Student: Our target is the SCP2 sterol-binding domain-containing protein from Dyadobacter frigoris: MSLQILTDRVTTMLGTDSGLDSTVKFKTDEGSVFINAKVVPNTVTNDDLDADCTLEISAKNALKLMDGDLNAMMALMSGKLKIDGDMGVAMKIAETFGGK

The starting design is a nanobody, numbered sequentially: QVQLQESGGGLVQAGDSLRLSCTTSGSTSRILIVGWFRQAPGEEREFGASISFSGSTNYADSVKGRFTISRDNAKNTVYLQMNSLKAEDTAVYYCAAATFGRRPSGGSPRYWGQGTQVTVSS

Here is the predicted structure of the unmutated complex.
């Protein structure tokens, strides 16, 4: 399933201490990927909890974004990606998962 | 609300340079990313370049190495420097922005400029 692949990818990219110091949720059509970076080691679960920053995106599109197959600006302008919550956290996400 | 105004378009010769400007106004503190798209007649609007609030840039392969996006935050202006222009760069160029959503309404409101024509003659 795309959700499990996304969860594994996020876990690998995050490492044990990402420096995010926040909670982040990918809310997808297949379920959630919830990051708790307020603890070390950082944890990744599929619980649908409130987060400091939420990214609404399909699991398939999230994988495309991480693979470089979907441009972030195009995803935002087409409505395929929505981001809300704490702006400072969003900046840290871009730094952690950015470079695309 | 965010308003976007493009300027700097015109008619140039192949090989020339041109700089487009996109001035943002209104609720600009919530802008997540600003970019340039372009649309040739009869074609779909295509991504050109973007710059995020953190300064990260991204470019379409067709313009990489020739176009440079930059930002002057003091002027609320994003620039597209277009060098080595080709006939296939002829298009209407649109500035676009996506803003950061705020709970509870959510979403990422999106804004487009009116467009500025760039015409590159052979």
């Amino acid at each position: 399933m795309s959700l499990q692949i996304l969860t594994d990818r996020v876990t690998t990219m995050l490492g044990t201490d990402s420096g995010l110091d926040s909670t982040v949720k990918f809310k997808t059509d297949e379920g959630s990927v919830f990051i708790n970076a307020k603890v070390v080691p950082n944890t990744v679960t599929n619980d649908d909890l409130d987060a400091d920053c939420t990214l609404e995106i399909s699991a398939k599109n999230a994988l495309k974004l991480m693979d470089g197959d979907l441009n972030a600006m195009m995803a935002l302008m087409s409505g395929k990606l929505k981001i809300d919550g704490d702006m400072g956290v969003a900046m840290k996400i871009a730094e952690t998962f950015g470079g695309k | 609300q965010v308003q976007l105004q493009e300027s700097g378009g015109g008619l140039v010769q192949a090989g020339d340079s041109l700089r487009l400007s996109c001035t943002t106004s209104g609720s600009t503190s919530r802008i997540l990313i600003v970019g340039w798209f372009r649309q040739a007649p009869g074609e779909e609007r295509e991504f050109g370049a973007s710059i995020s609030f953190s300064g990260s840039t991204n470019y379409a392969d067709s313009v990489k190495g020739r176009f440079t996006i930059s930002r002057d935050n003091a002027k609320n202006t994003v620039y597209l420097q277009m060098n080595s222009l080709k006939a296939e760069d002829t298009a209407v160029y649109y500035c676009a922005a996506a803003t950061f959503g705020r709970r509870p309404s959510g979403g990422s409101p999106r804004y487009w400029g009116q467009g500025t024509q760039v015409t590159v003659s052979s």

How does it sit?

Tutor: Its framework residues Phe37, Phe47 and Trp112 cover the target's helical patch around Met73, Met74 and Met77. CDR2 reaches target Met91, while CDR3 hydrogen-bonds to the strand at target Ile83. Structures and effects all come from computer predictions, not measurements. Each variant is compared with the incumbent, the best design so far.

Student: My colleague thinks the binder mutation Phe53Val weakens binding. Is that true?

Tutor: No, predicted binding is comparable. In CDR2, phenylalanine meets target Ala90 and Met91, and valine meets Met87 and Met91, so a smaller hydrophobic group apparently suffices. We keep Phe53.

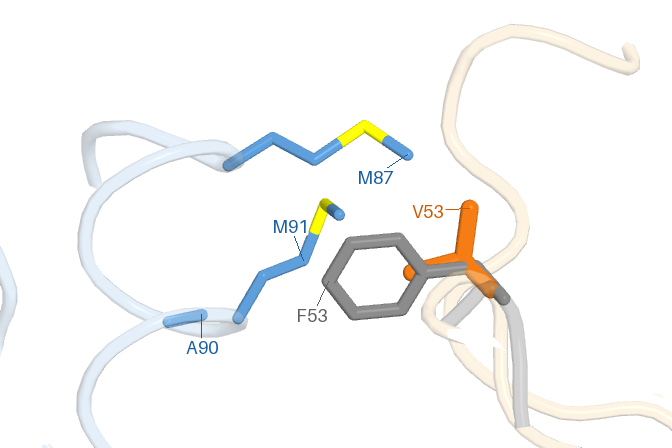
Phe53Val beside target Met87, Ala90 and Met91, with the old side chain gray, the new one orange and target residues blue. Dashes in these pictures mark polar contacts in a single prediction; the text counts only contacts that most of the models share.

Student: Suppose Ala96Tyr were present. Would the binder be poorer?

Tutor: Yes, far poorer in the prediction. This CDR3 alanine rests against target Met77, and with tyrosine no reliable pose emerges. There is probably no room for a ring.

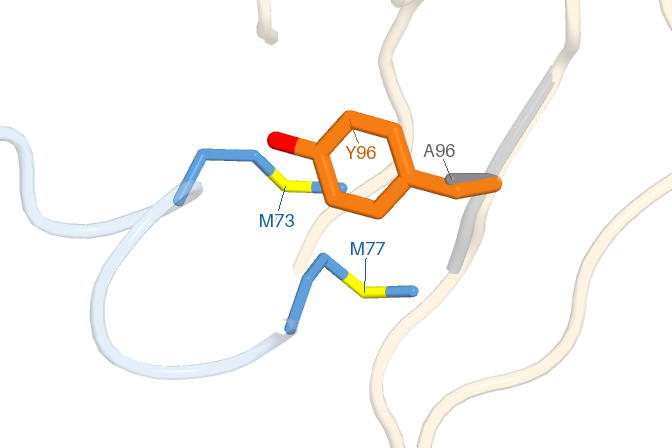
Ala96Tyr laid onto the earlier design's pose, with target Met73 and Met77.

Student: I need something at least as good as the incumbent. Does Arg30Thr qualify?

Tutor: Yes, it is predicted to match, though it isn't adopted. The CDR1 arginine only grazes target Met87, and threonine makes no lasting contact. Some contacts elsewhere disappear without evident cost.

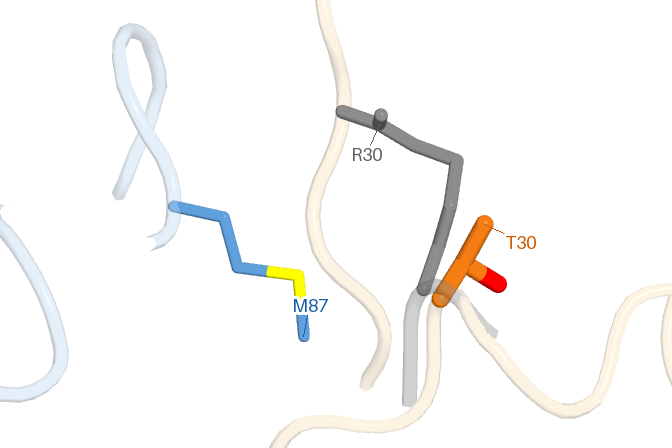
Arg30Thr with target Met87.

Student: Is my colleague right that Gly35Thr binds worse?

Tutor: Yes, much worse, as modelled. This CDR1 glycine brushes target Met73, and the threonine variant has no convincing placement. A branched side chain may crowd the space the methionine needs.

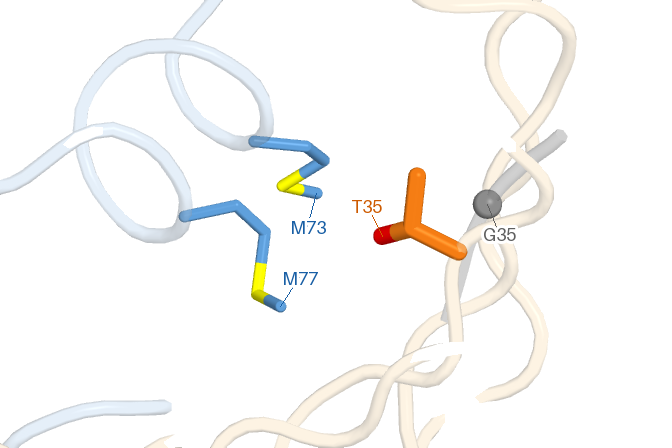
Gly35Thr with target Met73 and Met77.

Student: Would Ala98Asn make a poorer binder?

Tutor: Yes, the predicted loss is large. The CDR3 alanine lies against target Leu76, while asparagine leaves the pose uncertain. Burying a polar amide against a greasy surface is plausibly costly.

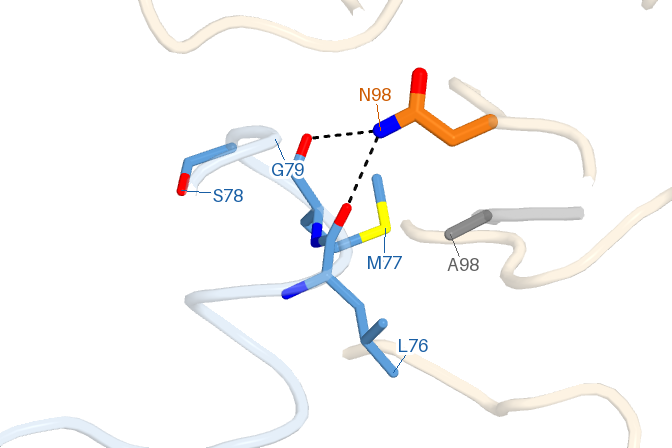
Ala98Asn with target Leu76, Met77, Ser78 and Gly79.

Student: Does Phe53Tyr reach the incumbent's level?

Tutor: Yes, it is expected to be about equal. Tyrosine keeps target Met91 but loses Ala90, and binder Asn58 and Arg103 lose hydrogen bonds. The position seems tolerant, and the incumbent stays.

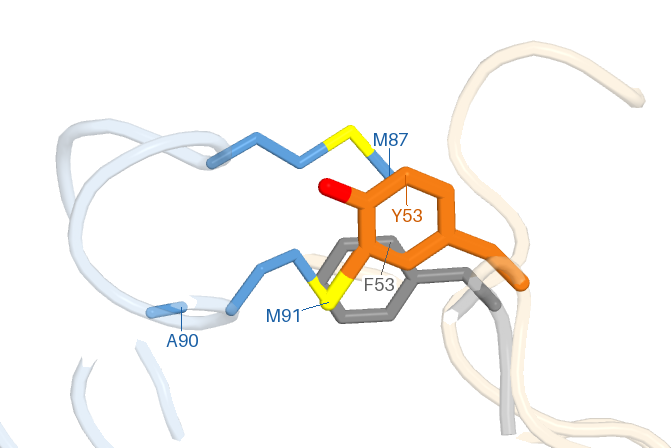
Phe53Tyr with target Met87, Ala90 and Met91.

Student: My colleague expects Ala98Met with Gly101Arg to weaken binding. Do you agree?

Tutor: Yes, predicted binding falls sharply. Ala98 meets target Leu76, and Gly101 in CDR3 forms a backbone hydrogen bond with target Ile83. The variant has no dependable pose. Methionine may fit badly or arginine may distort the loop, but we cannot separate them.

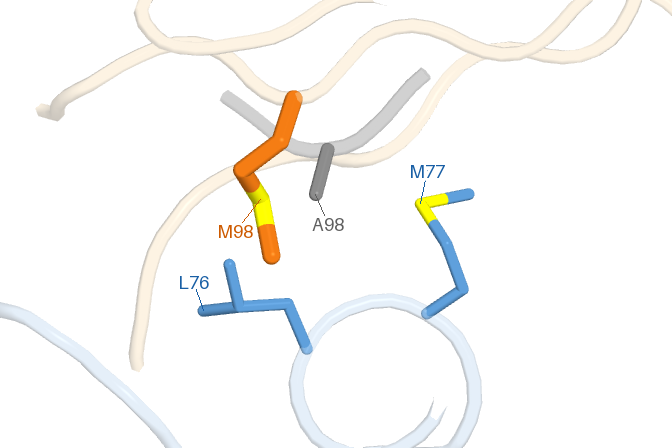
Ala98Met with target Leu76 and Met77.

Student: Suppose we had Gly106Leu and Ser108Ala in CDR3. Would binding suffer?

Tutor: Yes, it is predicted to be worse. Ser108 hydrogen-bonds to the backbone of target Ile83, whereas alanine only skims that residue and Lys82. Gly106 grazes target Asp84, and leucine grazes Glu56 and Lys82 instead. Losing the hydroxyl or the glycine's flexibility could explain it.

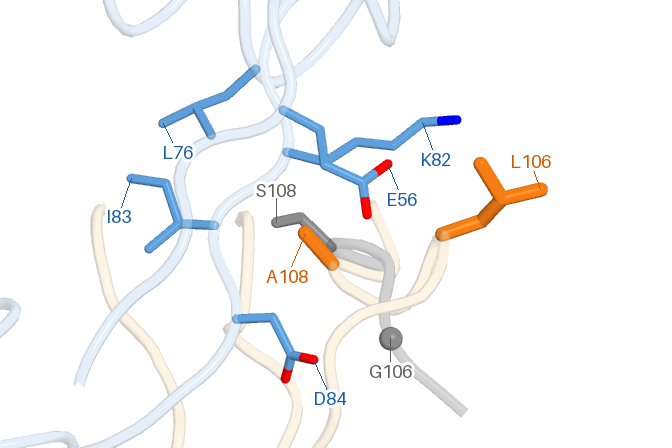
Ser108Ala and Gly106Leu with target Glu56, Leu76, Lys82, Ile83 and Asp84.

Student: Does Leu32Phe with Ala96Phe clear the bar?

Tutor: No, the prediction falls far short. Leu32 in CDR1 contacts target Leu76 and Ile83, and Ala96 contacts Met77, but the variant finds no credible pose. Given the tyrosine result, I suspect the ring at 96, though this pair cannot prove it.

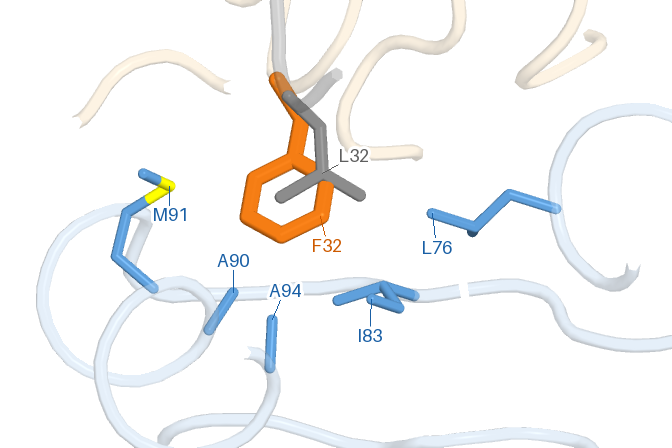
Leu32Phe with target Leu76, Ile83, Ala90, Met91 and Ala94.

Student: Is it true, as my colleague thinks, that Ser54Asp binds more poorly?

Tutor: No, it is predicted to bind more strongly and becomes the incumbent. The CDR2 serine hardly reaches target Met91, while aspartate settles against it. Closer packing may help, but that doesn't explain why a charged group suits the spot.

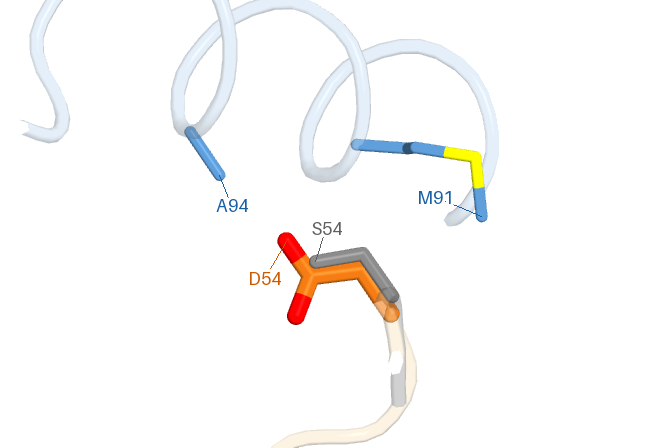
Ser54Asp with target Met91 and Ala94.

Student: Would adding Ser52Ala make it poorer?

Tutor: No, about as good as before in the model. Neither side chain holds a contact with the target from this CDR2 position, so the hydroxyl seems dispensable. We retain serine.

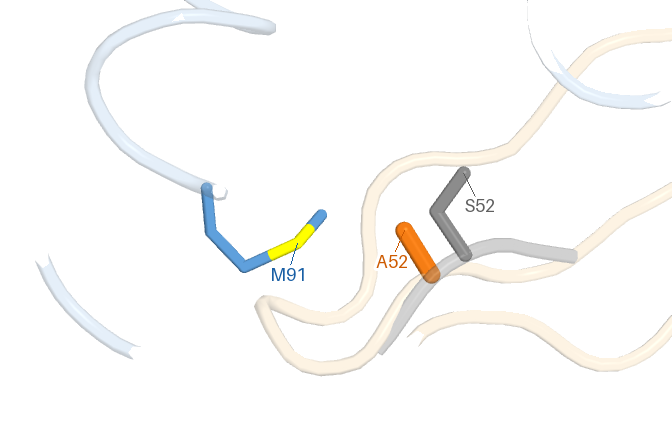
Ser52Ala with target Met91.

Student: Is Phe100Leu at least as good as the incumbent?

Tutor: Yes, it surpasses it in the prediction and is carried forward. In CDR3, phenylalanine touches target Ile83, Met87 and Ala90. Leucine gives up Ala90 but follows the whole stretch from Ile83 to Met87. It may fit that turn better, although binder Asp54 loses its packing on Met91.

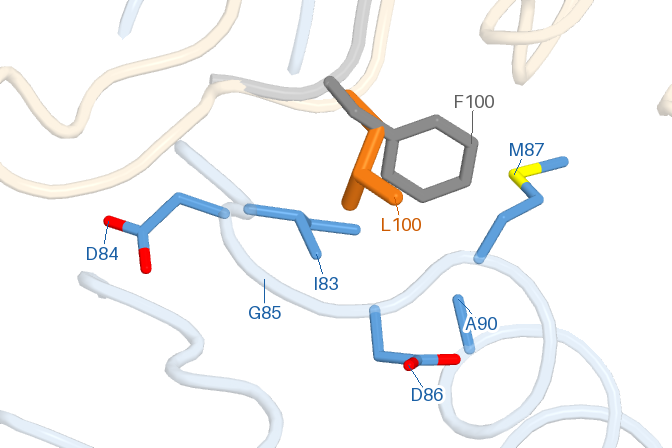
Phe100Leu with target Ile83, Asp84, Gly85, Asp86, Met87 and Ala90.

Student: My colleague thinks Leu32Phe with Ala98Ile weakens binding. Your opinion?

Tutor: It is predicted to strengthen binding, and this becomes the incumbent. Leu32 now touches target Ile83 and Met87, and phenylalanine adds Ala90 and Met91. Isoleucine at 98 keeps target Leu76 and adds Met77. Both plausibly fill hydrophobic space, but neither earns the credit alone. The result also strengthens the suspicion against Ala96Phe.

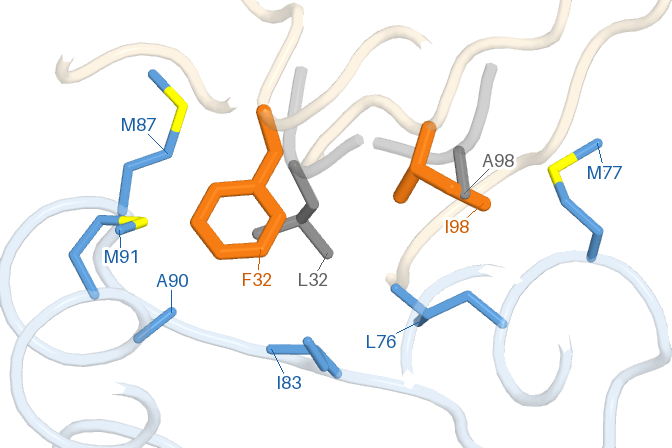
Leu32Phe and Ala98Ile with target Leu76, Met77, Ile83, Met87, Ala90 and Met91.

Student: Suppose Val34Thr and Ser52Ala were present. Would it bind worse?

Tutor: No, computed binding is similar, so neither is kept. Valine and threonine in CDR1 both just brush target Met73. Ser52 now rests on target Met91, and alanine does too.

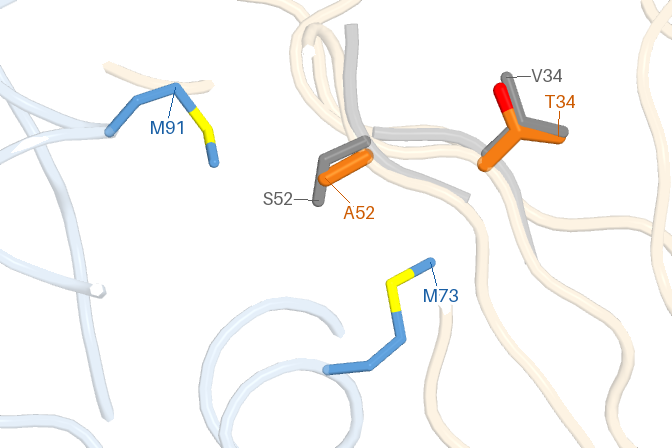
Ser52Ala and Val34Thr with target Met73 and Met91.

Student: Does Asp54Tyr meet the incumbent's standard?

Tutor: No, it is predicted to fall far below. Tyrosine keeps target Met91, adds Gly88 and removes a negative charge near target Glu95. That all sounds favorable, so the contacts don't explain the loss.

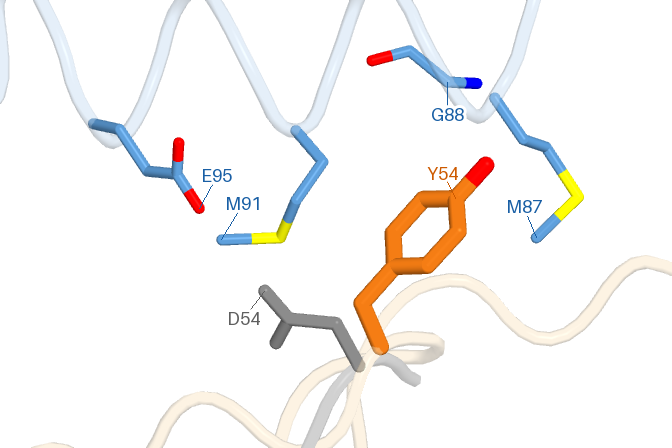
Asp54Tyr with target Met87, Gly88, Met91 and Glu95.

Student: Is my colleague right to expect weaker binding from Ser29Tyr with Gly35Tyr?

Tutor: Yes, far weaker by prediction. These CDR1 residues lightly touch target Met87 and Met73 respectively, and the variant has no trustworthy pose. Crowding at 35 would fit the threonine result, but Ser29Tyr may contribute.

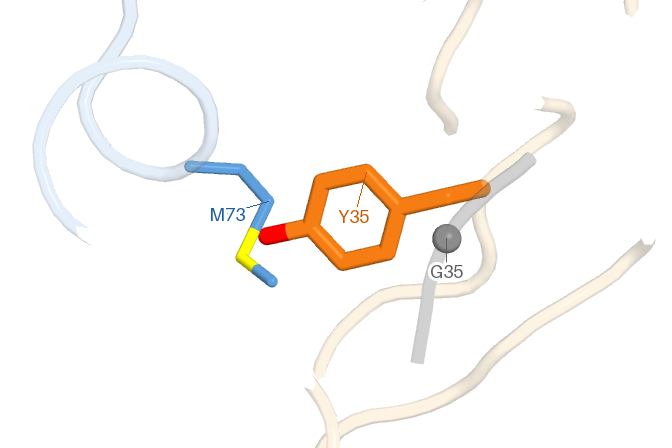
Gly35Tyr with target Met73.

Student: Would Ser29Asp with Ser56Ile make a poorer binder?

Tutor: No, expected binding is about the same, and the incumbent stands. Before and after, position 29 only grazes target Met87, and position 56 in CDR2 only grazes Met91. Both seem peripheral.

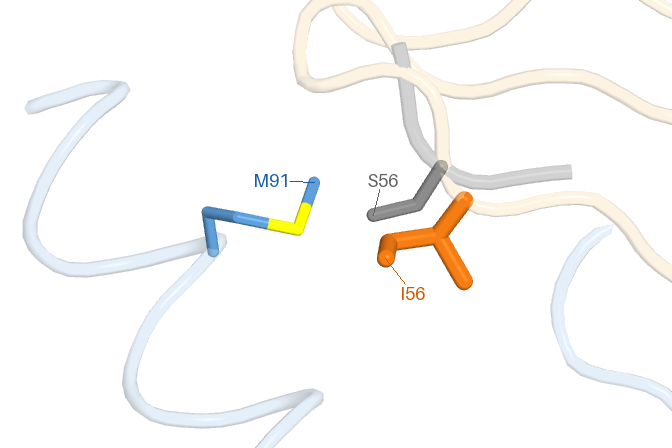
Ser56Ile with target Met91.

Student: Which design is best overall?

Tutor: The one carrying Leu32Phe, Ser54Asp, Ala98Ile and Phe100Leu, predicted to bind far better than the start, with a confidently modelled interface: QVQLQESGGGLVQAGDSLRLSCTTSGSTSRIFIVGWFRQAPGEEREFGASISFDGSTNYADSVKGRFTISRDNAKNTVYLQMNSLKAEDTAVYYCAAITLGRRPSGGSPRYWGQGTQVTVSS

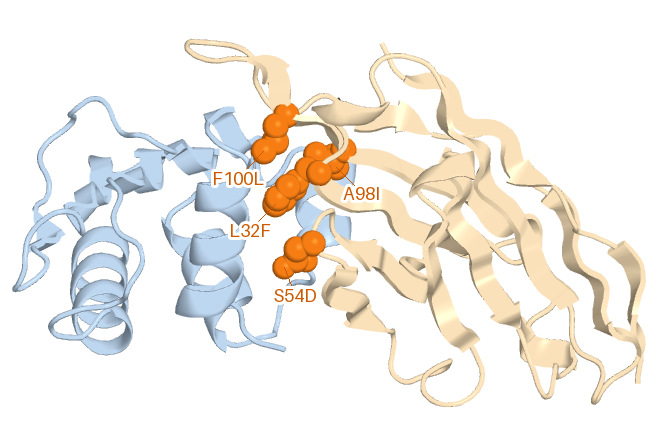
The whole final complex, target pale blue and binder pale orange, with side chains that differ from the start as orange spheres.

Student: What does this target want from a binder?

Tutor: The predictions favor hydrophobic cover for its methionine-rich surface. Binder Phe37, Phe47, Trp112 and Ile98 cover the target helix from Met73 to Met77, while Phe32 and Leu100 meet target Ile83 and Met87. Binder residues 106 to 108 add hydrogen bonds to target Ile83 and Asp84, so Gly106 and Ser108 look worth preserving. Beside target Met91, binder position 54 does best with aspartate, while 53 accepts valine or an aromatic ring.

They also favor keeping binder Gly35 and Ala96 small, and avoiding asparagine at 98 and tyrosine at 54. Extra bulk seems useful only where this surface leaves room for it.